# Mutating a minibinder against an MmcQ/YjbR family protein

The target is an MmcQ/YjbR family DNA-binding protein from an Acidobacteriota bacterium.

Target sequence: MGGSRFHEPMGGCSGRRALRHTAYQAGLTTRHGEVQDLLRDLPGILEKPLWGGLTYRYRDRVVFVLTRRARSILLEMKLTEFEADAALRLPGVRPHSFTRLARTGWIGLSITATTPLSRVSDLVDRSYELRVESSSPI

Starting binder: MDLLREVRKLLAEFDFPDVEEARRMARAARSDDQAVDVVVYAASRSKHSAAHRRFARELRRRILRLLERQPDDDARNFALHRIKRGEAEAQ

Predicted starting complex, target first:
Amino acid sequence: MGGSRFHEPMGGCSGRRALRHTAYQAGLTTRHGEVQDLLRDLPGILEKPLWGGLTYRYRDRVVFVLTRRARSILLEMKLTEFEADAALRLPGVRPHSFTRLARTGWIGLSITATTPLSRVSDLVDRSYELRVESSSPI
Amino acid sequence: MDLLREVRKLLAEFDFPDVEEARRMARAARSDDQAVDVVVYAASRSKHSAAHRRFARELRRRILRLLERQPDDDARNFALHRIKRGEAEAQ
Repeated sequence: MGGSRFHEPMGGCSGRRALRHTAYQAGLTTRHGEVQDLLRDLPGILEKPLWGGLTYRYRDRVVFVLTRRARSILLEMKLTEFEADAALRLPGVRPHSFTRLARTGWIGLSITATTPLSRVSDLVDRSYELRVESSSPI
Repeated sequence: MDLLREVRKLLAEFDFPDVEEARRMARAARSDDQAVDVVVYAASRSKHSAAHRRFARELRRRILRLLERQPDDDARNFALHRIKRGEAEAQ
């Protein structure tokens, strides 16, 4: 019994890799839909598809951008500069990739299939309140 | 509405795949924010053509330079970000 002298790694490995990839992508698709529903439920928010993502607008101003990536979902939002700095300590939170926007409190949240929705909703609610207040005429 | 006017002029000068959809979007646009939507659409095309590459060079020269001259605020900076992101997605 030679054991391991002959094997067929390509077929077996490809099949298991394909199944794991499919399951991860299904989980990410589910999470993407959950985040969309969260954003769509905000009062006064209109979703508008655009190449490279979904925009969420309050009174024609973009307040969120949601982008599906290969292995994550990116949610862009604005906080106060202080709150943005504090939020950087949370997993998946980074300054906005465009430095000029990062300076004024824009952040990116990287969301995976395992990211708690409560973290997403907490940041979204804080950002939404800020953007509604700053967009409101008196 | 300097941005929307320049976008319409630029789109009229080029004939690449999907340019007619971009022209329809530009005709419907009523604001500079909507003009940015049009630019992002046109710039984010992943189909390669020589006409689109020429368009992308002129977009960079004319539209991005116009935006860079405007006051440094969130609206301007978000427009710059969106357009540059659309160009990157076309690669």

All structures and binding effects here come from computer prediction, not from laboratory measurement.

## 1. D74H+F78L

What do two substitutions in binder helix 5 do?

Result: The pair is predicted to destabilize the complex greatly. In the baseline, the best design so far, D74 forms a salt bridge with target K78 and a hydrogen bond to T104, while binder F78 rests against target V62, V65, L101 and W106. The mutant cannot be placed reliably, and either mutation could be responsible.

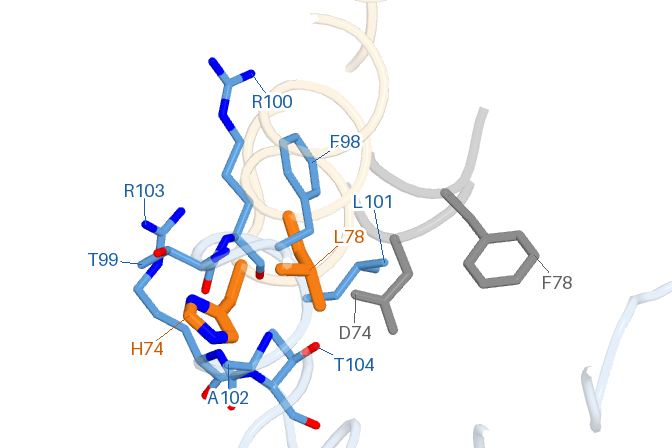
D74H+F78L overlaid on the earlier pose near target R100, L101 and T104, with old side chains gray, new ones orange and target residues blue. Dashes in these pictures mark polar contacts in a single prediction; the description keeps to bonds found in a majority of the models.

## 2. D74G

What if only position 74 changes, to glycine?

Result: Strong destabilization is predicted, again without a reliable binding position. Glycine has no carboxylate to offer target K78 or T104, and it may also weaken the helix.

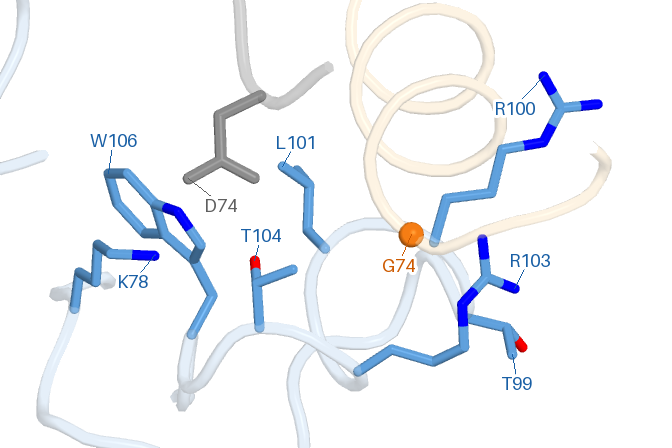
D74G overlaid on the earlier pose, near target K78, T104 and W106.

## 3. H81F+R82Y

How do phenylalanine and tyrosine fare in helix 5?

Result: Together they are predicted to stabilize the complex, and the mutant becomes the baseline. Binder F81 keeps the histidine's contacts with target H96 and F98, though not L101. Binder R82 sat near the positive target R57, whereas Y82 lies against L50 and V65 and hydrogen-bonds to E76. Less repulsion and more packing may both contribute.

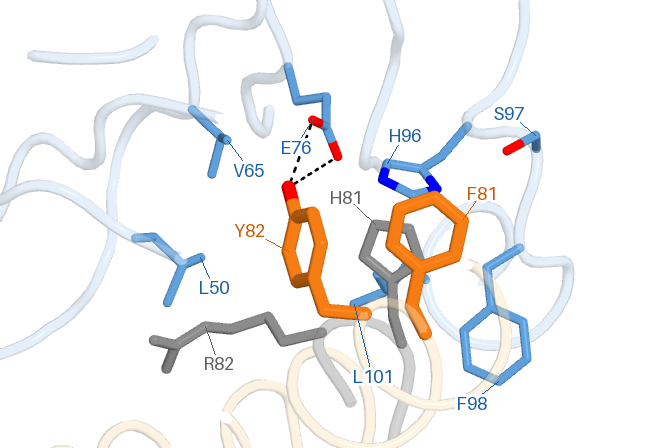
H81F+R82Y with target L50, V65, E76, H96 and F98.

## 4. L80V

Does a shorter side chain at 80 matter?

Result: Predicted stability is essentially unchanged, so L80 stays. Both leucine and valine touch target F98, suggesting some latitude in size here.

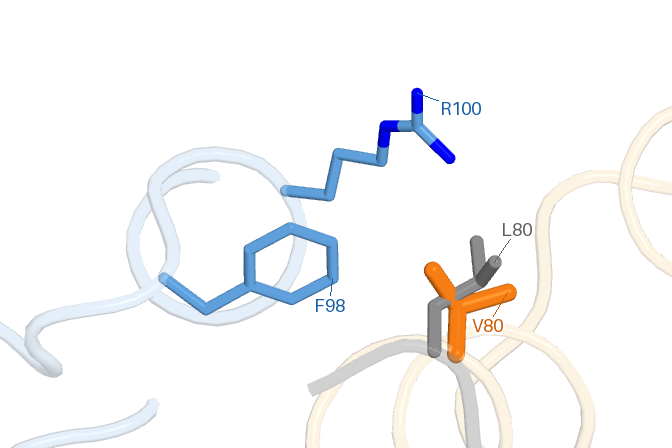
L80V beside target F98 and R100.

## 5. Q34L+K47L

What comes of placing leucines in helix 3 and a nearby loop?

Result: This mutant is predicted to stabilize the complex and replaces the baseline. Binder L34 still touches target D60 but lacks the glutamine's hydrogen bond to it. Binder K47 lay against target W51, while L47 has no lasting partner. These contacts do not explain the gain.

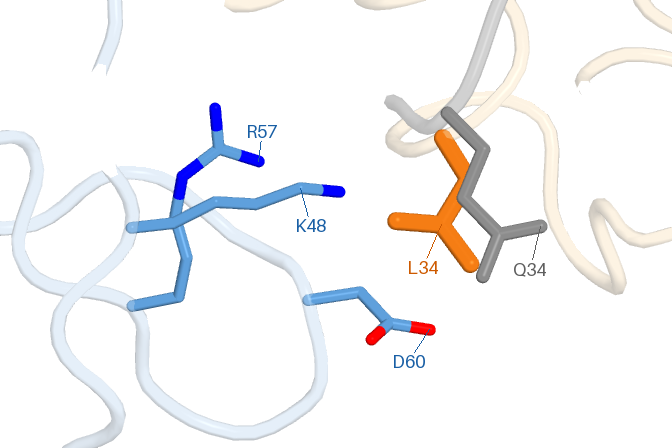
Q34L near target K48, R57 and D60.

## 6. D37A+Y82I

Can alanine and isoleucine serve at these positions?

Result: A large destabilization is predicted. Binder D37, in helix 3, had salt bridges with target K48 and R57, and Y82 leaned on target W51 in the current baseline. With both the charge and the ring removed, no dependable binding position emerges.

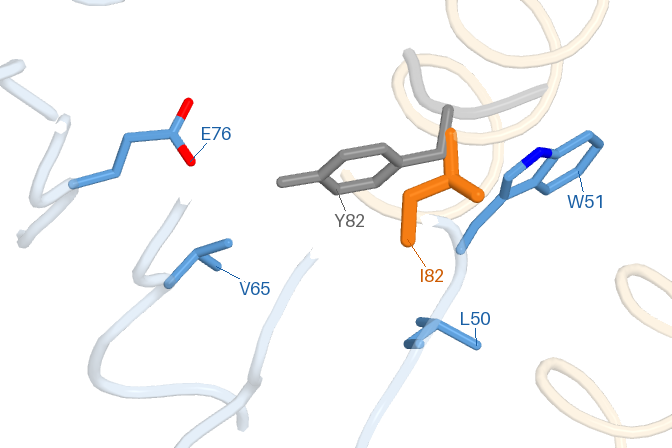
Y82I near target L50, W51, V65 and E76.

## 7. S31V

What does valine do in the loop before helix 3?

Result: It is predicted to destabilize the complex sharply. Binder S31 hydrogen-bonded to target D60, but V31 makes no steady contact. Binder D33 and L34 also leave the target's D60–R61 patch, so the branched side chain may disturb how this helix end sits.

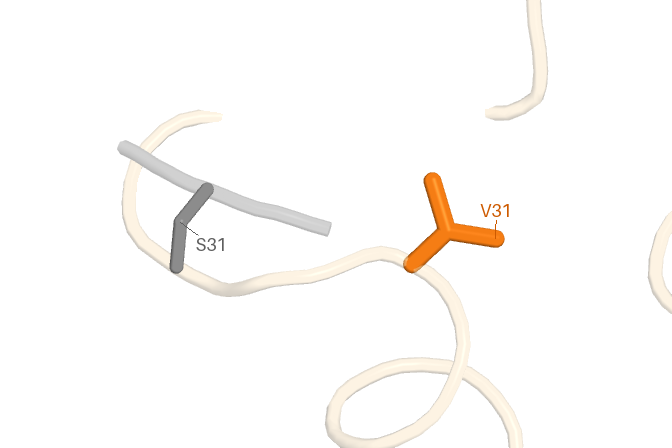
S31V with the old binder overlaid on the new pose and no target residue close enough to draw.

## 8. D33Y+D37S

What follows from replacing two aspartates in helix 3?

Result: The change is predicted to destabilize the complex severely. Binder D33 lay against target D60 and R61, and D37 paired with K48 and R57. Neither uncharged replacement holds a contact, and the binder shifts.

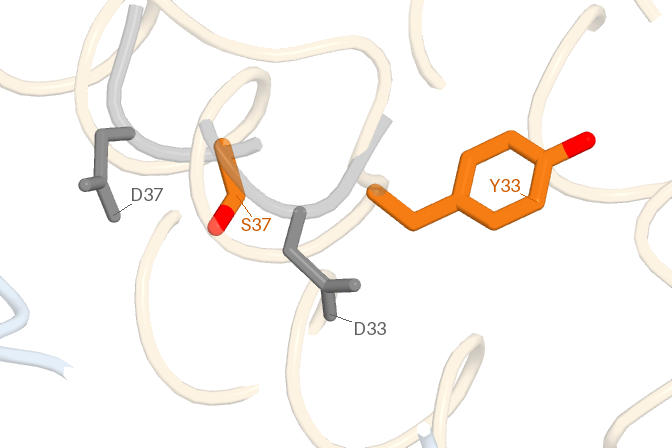
D33Y+D37S with the old binder overlaid on the new pose and no target residue within drawing range.

## 9. N77E+F78R

How does helix 5 respond to a pair of charges?

Result: Major destabilization is predicted, and the binder's placement becomes uncertain. Binder N77 touched target R100 and L101, and F78 nestled among V62, L101 and W106. Burying arginine in that nonpolar patch is probably costly, although the glutamate may share the blame.

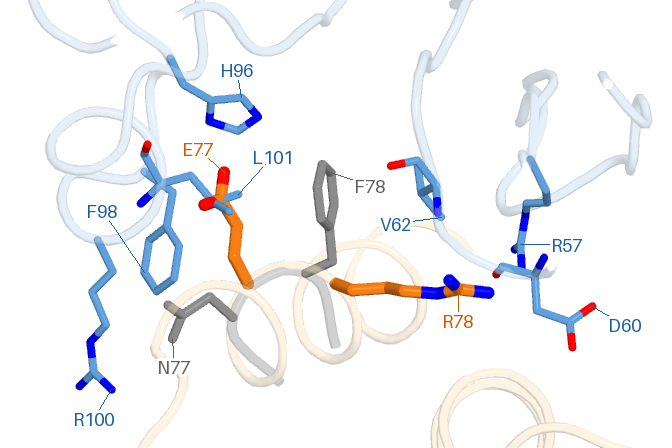
N77E+F78R overlaid on the earlier pose, near target V62, R100 and L101.

## 10. S31T+D37P

What happens with threonine at 31 and proline at 37?

Result: They are predicted to destabilize the complex. Binder T31 only grazes target P49 instead of bonding to D60, and P37 loses the salt bridges to target K48 and R57. The binder moves, and proline may also strain helix 3.

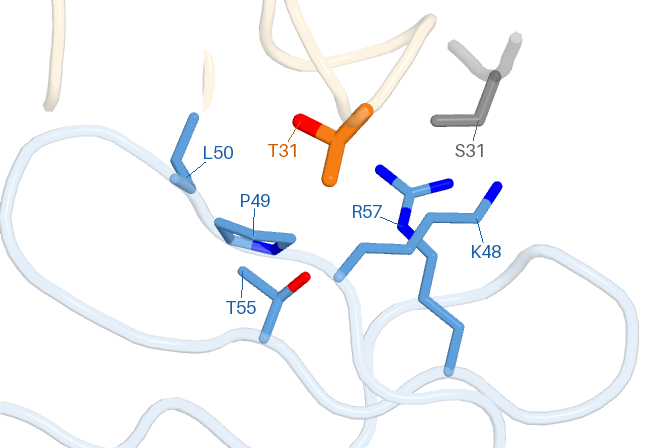
S31T near target K48, P49 and R57, with the old binder overlaid on the new pose.

## 11. S31R+D37Y

And with larger residues at those two positions?

Result: Here the predicted destabilization is large. Binder R31 does not take over the serine's bond to target D60, despite its complementary charge, and Y37 finds no partner in place of K48 and R57. The binder again slides out of position.

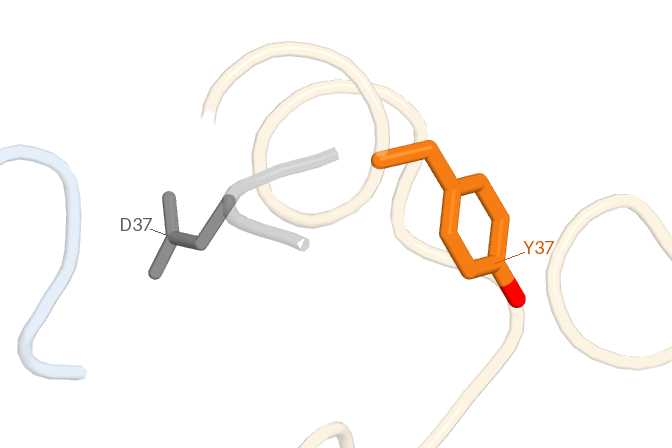
D37Y with the old binder overlaid on the new pose and no target residue near enough to show.

## 12. R76N+F81Q

What do two amide side chains do in helix 5?

Result: They are predicted to destabilize the complex markedly. Binder N76 removes a positive charge near target R100, but binder E68 loses its salt bridge to that arginine. Q81 still touches target H96 and F98, perhaps less snugly than an aromatic ring.

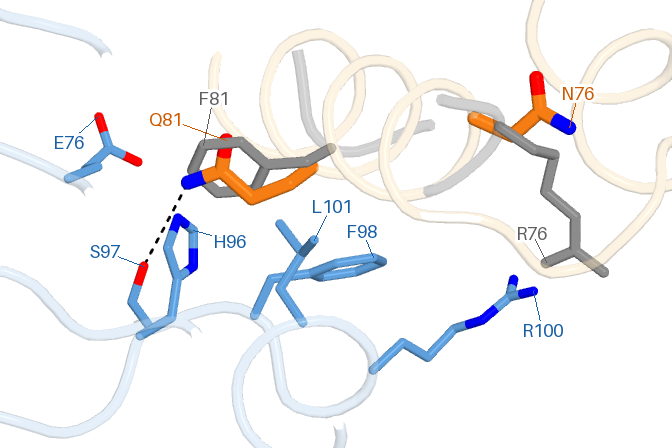
R76N+F81Q near target H96, F98 and R100.

## 13. D37N

Can asparagine stand in for aspartate at 37?

Result: The swap is predicted to destabilize the complex greatly. The salt bridges to target K48 and R57 vanish, and N37 merely brushes R57 and D60. Because the shape hardly changes, this single mutation points to the negative charge as what matters.

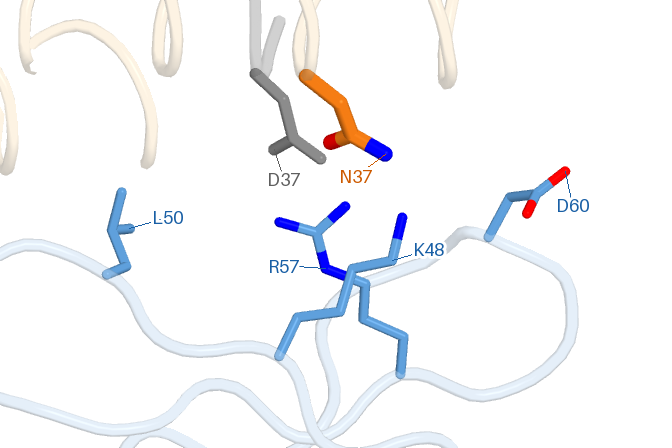
D37N beside target K48, R57 and D60.

## 14. V40A+N77E

How does alanine in helix 3 combine with glutamate in helix 5?

Result: The prediction is a strongly destabilized complex. Binder A40 touches target W51, as valine did. E77 keeps the asparagine's contacts with target R100 and L101 and adds a salt bridge to R100, but binder E68 loses its own. The new pairing may simply displace the old one.

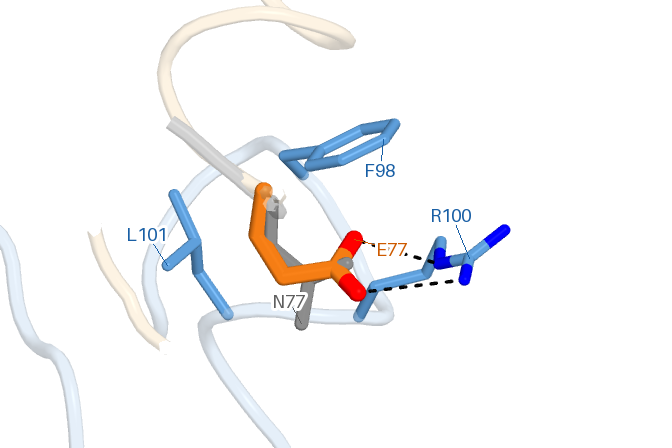
N77E beside target F98, R100 and L101.

## 15. D37M

What about a flexible, nonpolar residue at 37?

Result: Methionine is predicted to destabilize the complex substantially. It cannot form salt bridges with target K48 and R57, and the binder shifts, drawing S31 and D33 away from target D60. This again suggests that the aspartate's charge anchors helix 3.

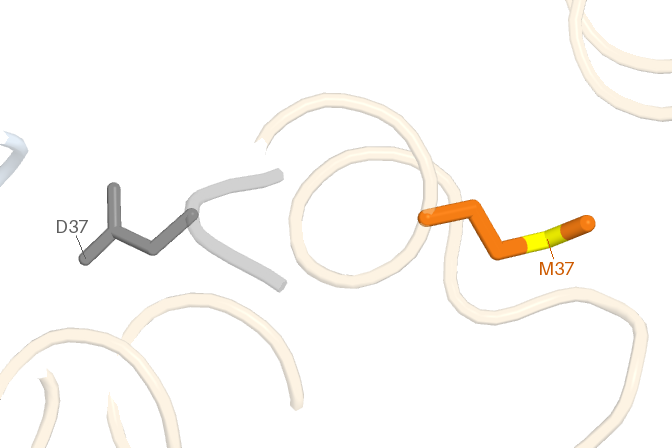
D37M with the old binder overlaid on the new pose and no target residue close enough to appear.

## 16. D74S+Y82L

What is the effect of serine at 74 with leucine at 82?

Result: Destabilization is predicted. Binder D74 engaged target K78, T104 and W106, whereas S74 holds none of them. Binder L82 just skims target L50, where tyrosine had rested on W51. Either loss could matter, and new bonds from binder R85 to target T67 and E76 apparently do not compensate.

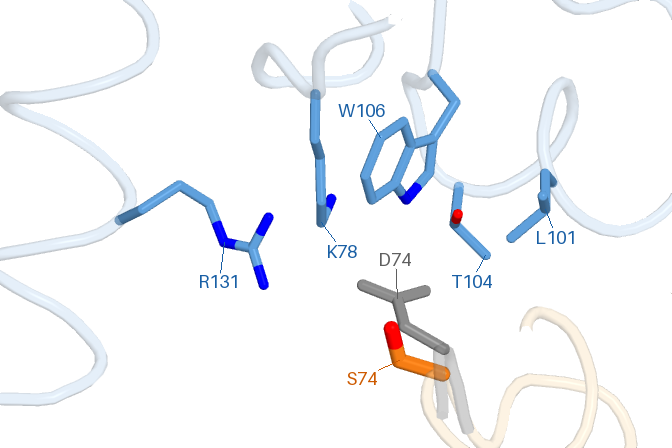
D74S near target K78, T104 and W106.

## 17. V40A

What does alanine at 40 do alone?

Result: It is predicted to stabilize the complex greatly, making this mutant the baseline. Binder position 40 moves from target W51 to L50, and binder A43 now meets W51. The smaller side chain may let helix 3 settle closer. The gain comes despite losing the bonds from binder S31 to target D60 and binder E68 to target R100, so neither seems essential. It also implicates N77E in the outcome of mutant 14.

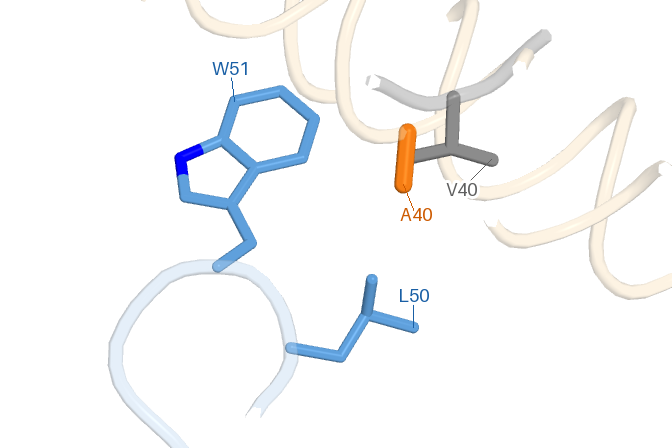
V40A beside target L50 and W51.

## 18. A40L+E89R

How do leucine at 40 and arginine at 89 compare with the baseline?

Result: The pair is predicted to destabilize the complex heavily. Binder L40 touches target W51 as well as L50, while R89, in helix 5, loses the glutamate's contact with W51. Crowding at 40 would fit the advantage of alanine over valine, but the two mutations cannot be separated here.

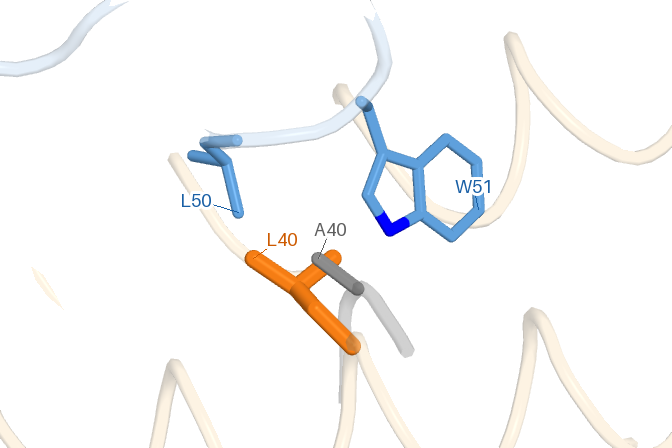
A40L beside target L50 and W51.

## 19. F78M

Can methionine take the place of phenylalanine at 78?

Result: A large destabilization is predicted, and the baseline stands. Binder M78 keeps the contacts with target L101 and W106 and also reaches W51 and V62, but binder A43 and S44 come away from W51. A flat, rigid ring probably fits better than a flexible chain, even one that touches more neighbours.

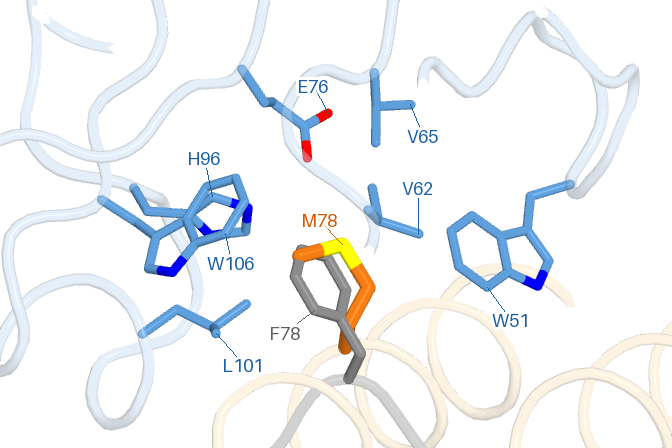
F78M among target W51, V62, L101 and W106.

## The final design and what the target wants

The best design is mutant 17, which carries Q34L+V40A+K47L+H81F+R82Y and is predicted to form a far more stable complex than the starting binder.

Final binder: MDLLREVRKLLAEFDFPDVEEARRMARAARSDDLAVDVVAYAASRSLHSAAHRRFARELRRRILRLLERQPDDDARNFALFYIKRGEAEAQ

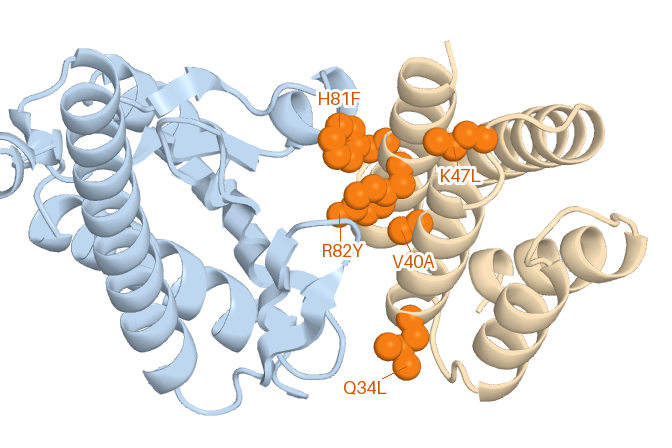
The final complex, with the target pale blue, the binder pale orange and side chains that differ from the start as orange spheres.

The predictions favor two acidic anchors on the binder: D37 facing target K48 and R57, and D74 facing target K78, R131 and W106. They also favor aromatic packing from helix 5, with binder F78 on target L101 and W106, F81 on H96 and F98, and Y82 on L50 and W51. The last two were only tested alongside other mutations, so their individual value is less certain.

In helix 3, the predictions favor a small alanine at binder position 40, next to target L50, and keeping serine at 31 in the preceding loop. Position 80 accepts leucine or valine against target F98.

They argue against neutralizing either anchor, adding bulk at 31 or 40, replacing the ring at 78, or putting glutamate at 77. An extra contact or salt bridge does not by itself make the predicted complex more stable.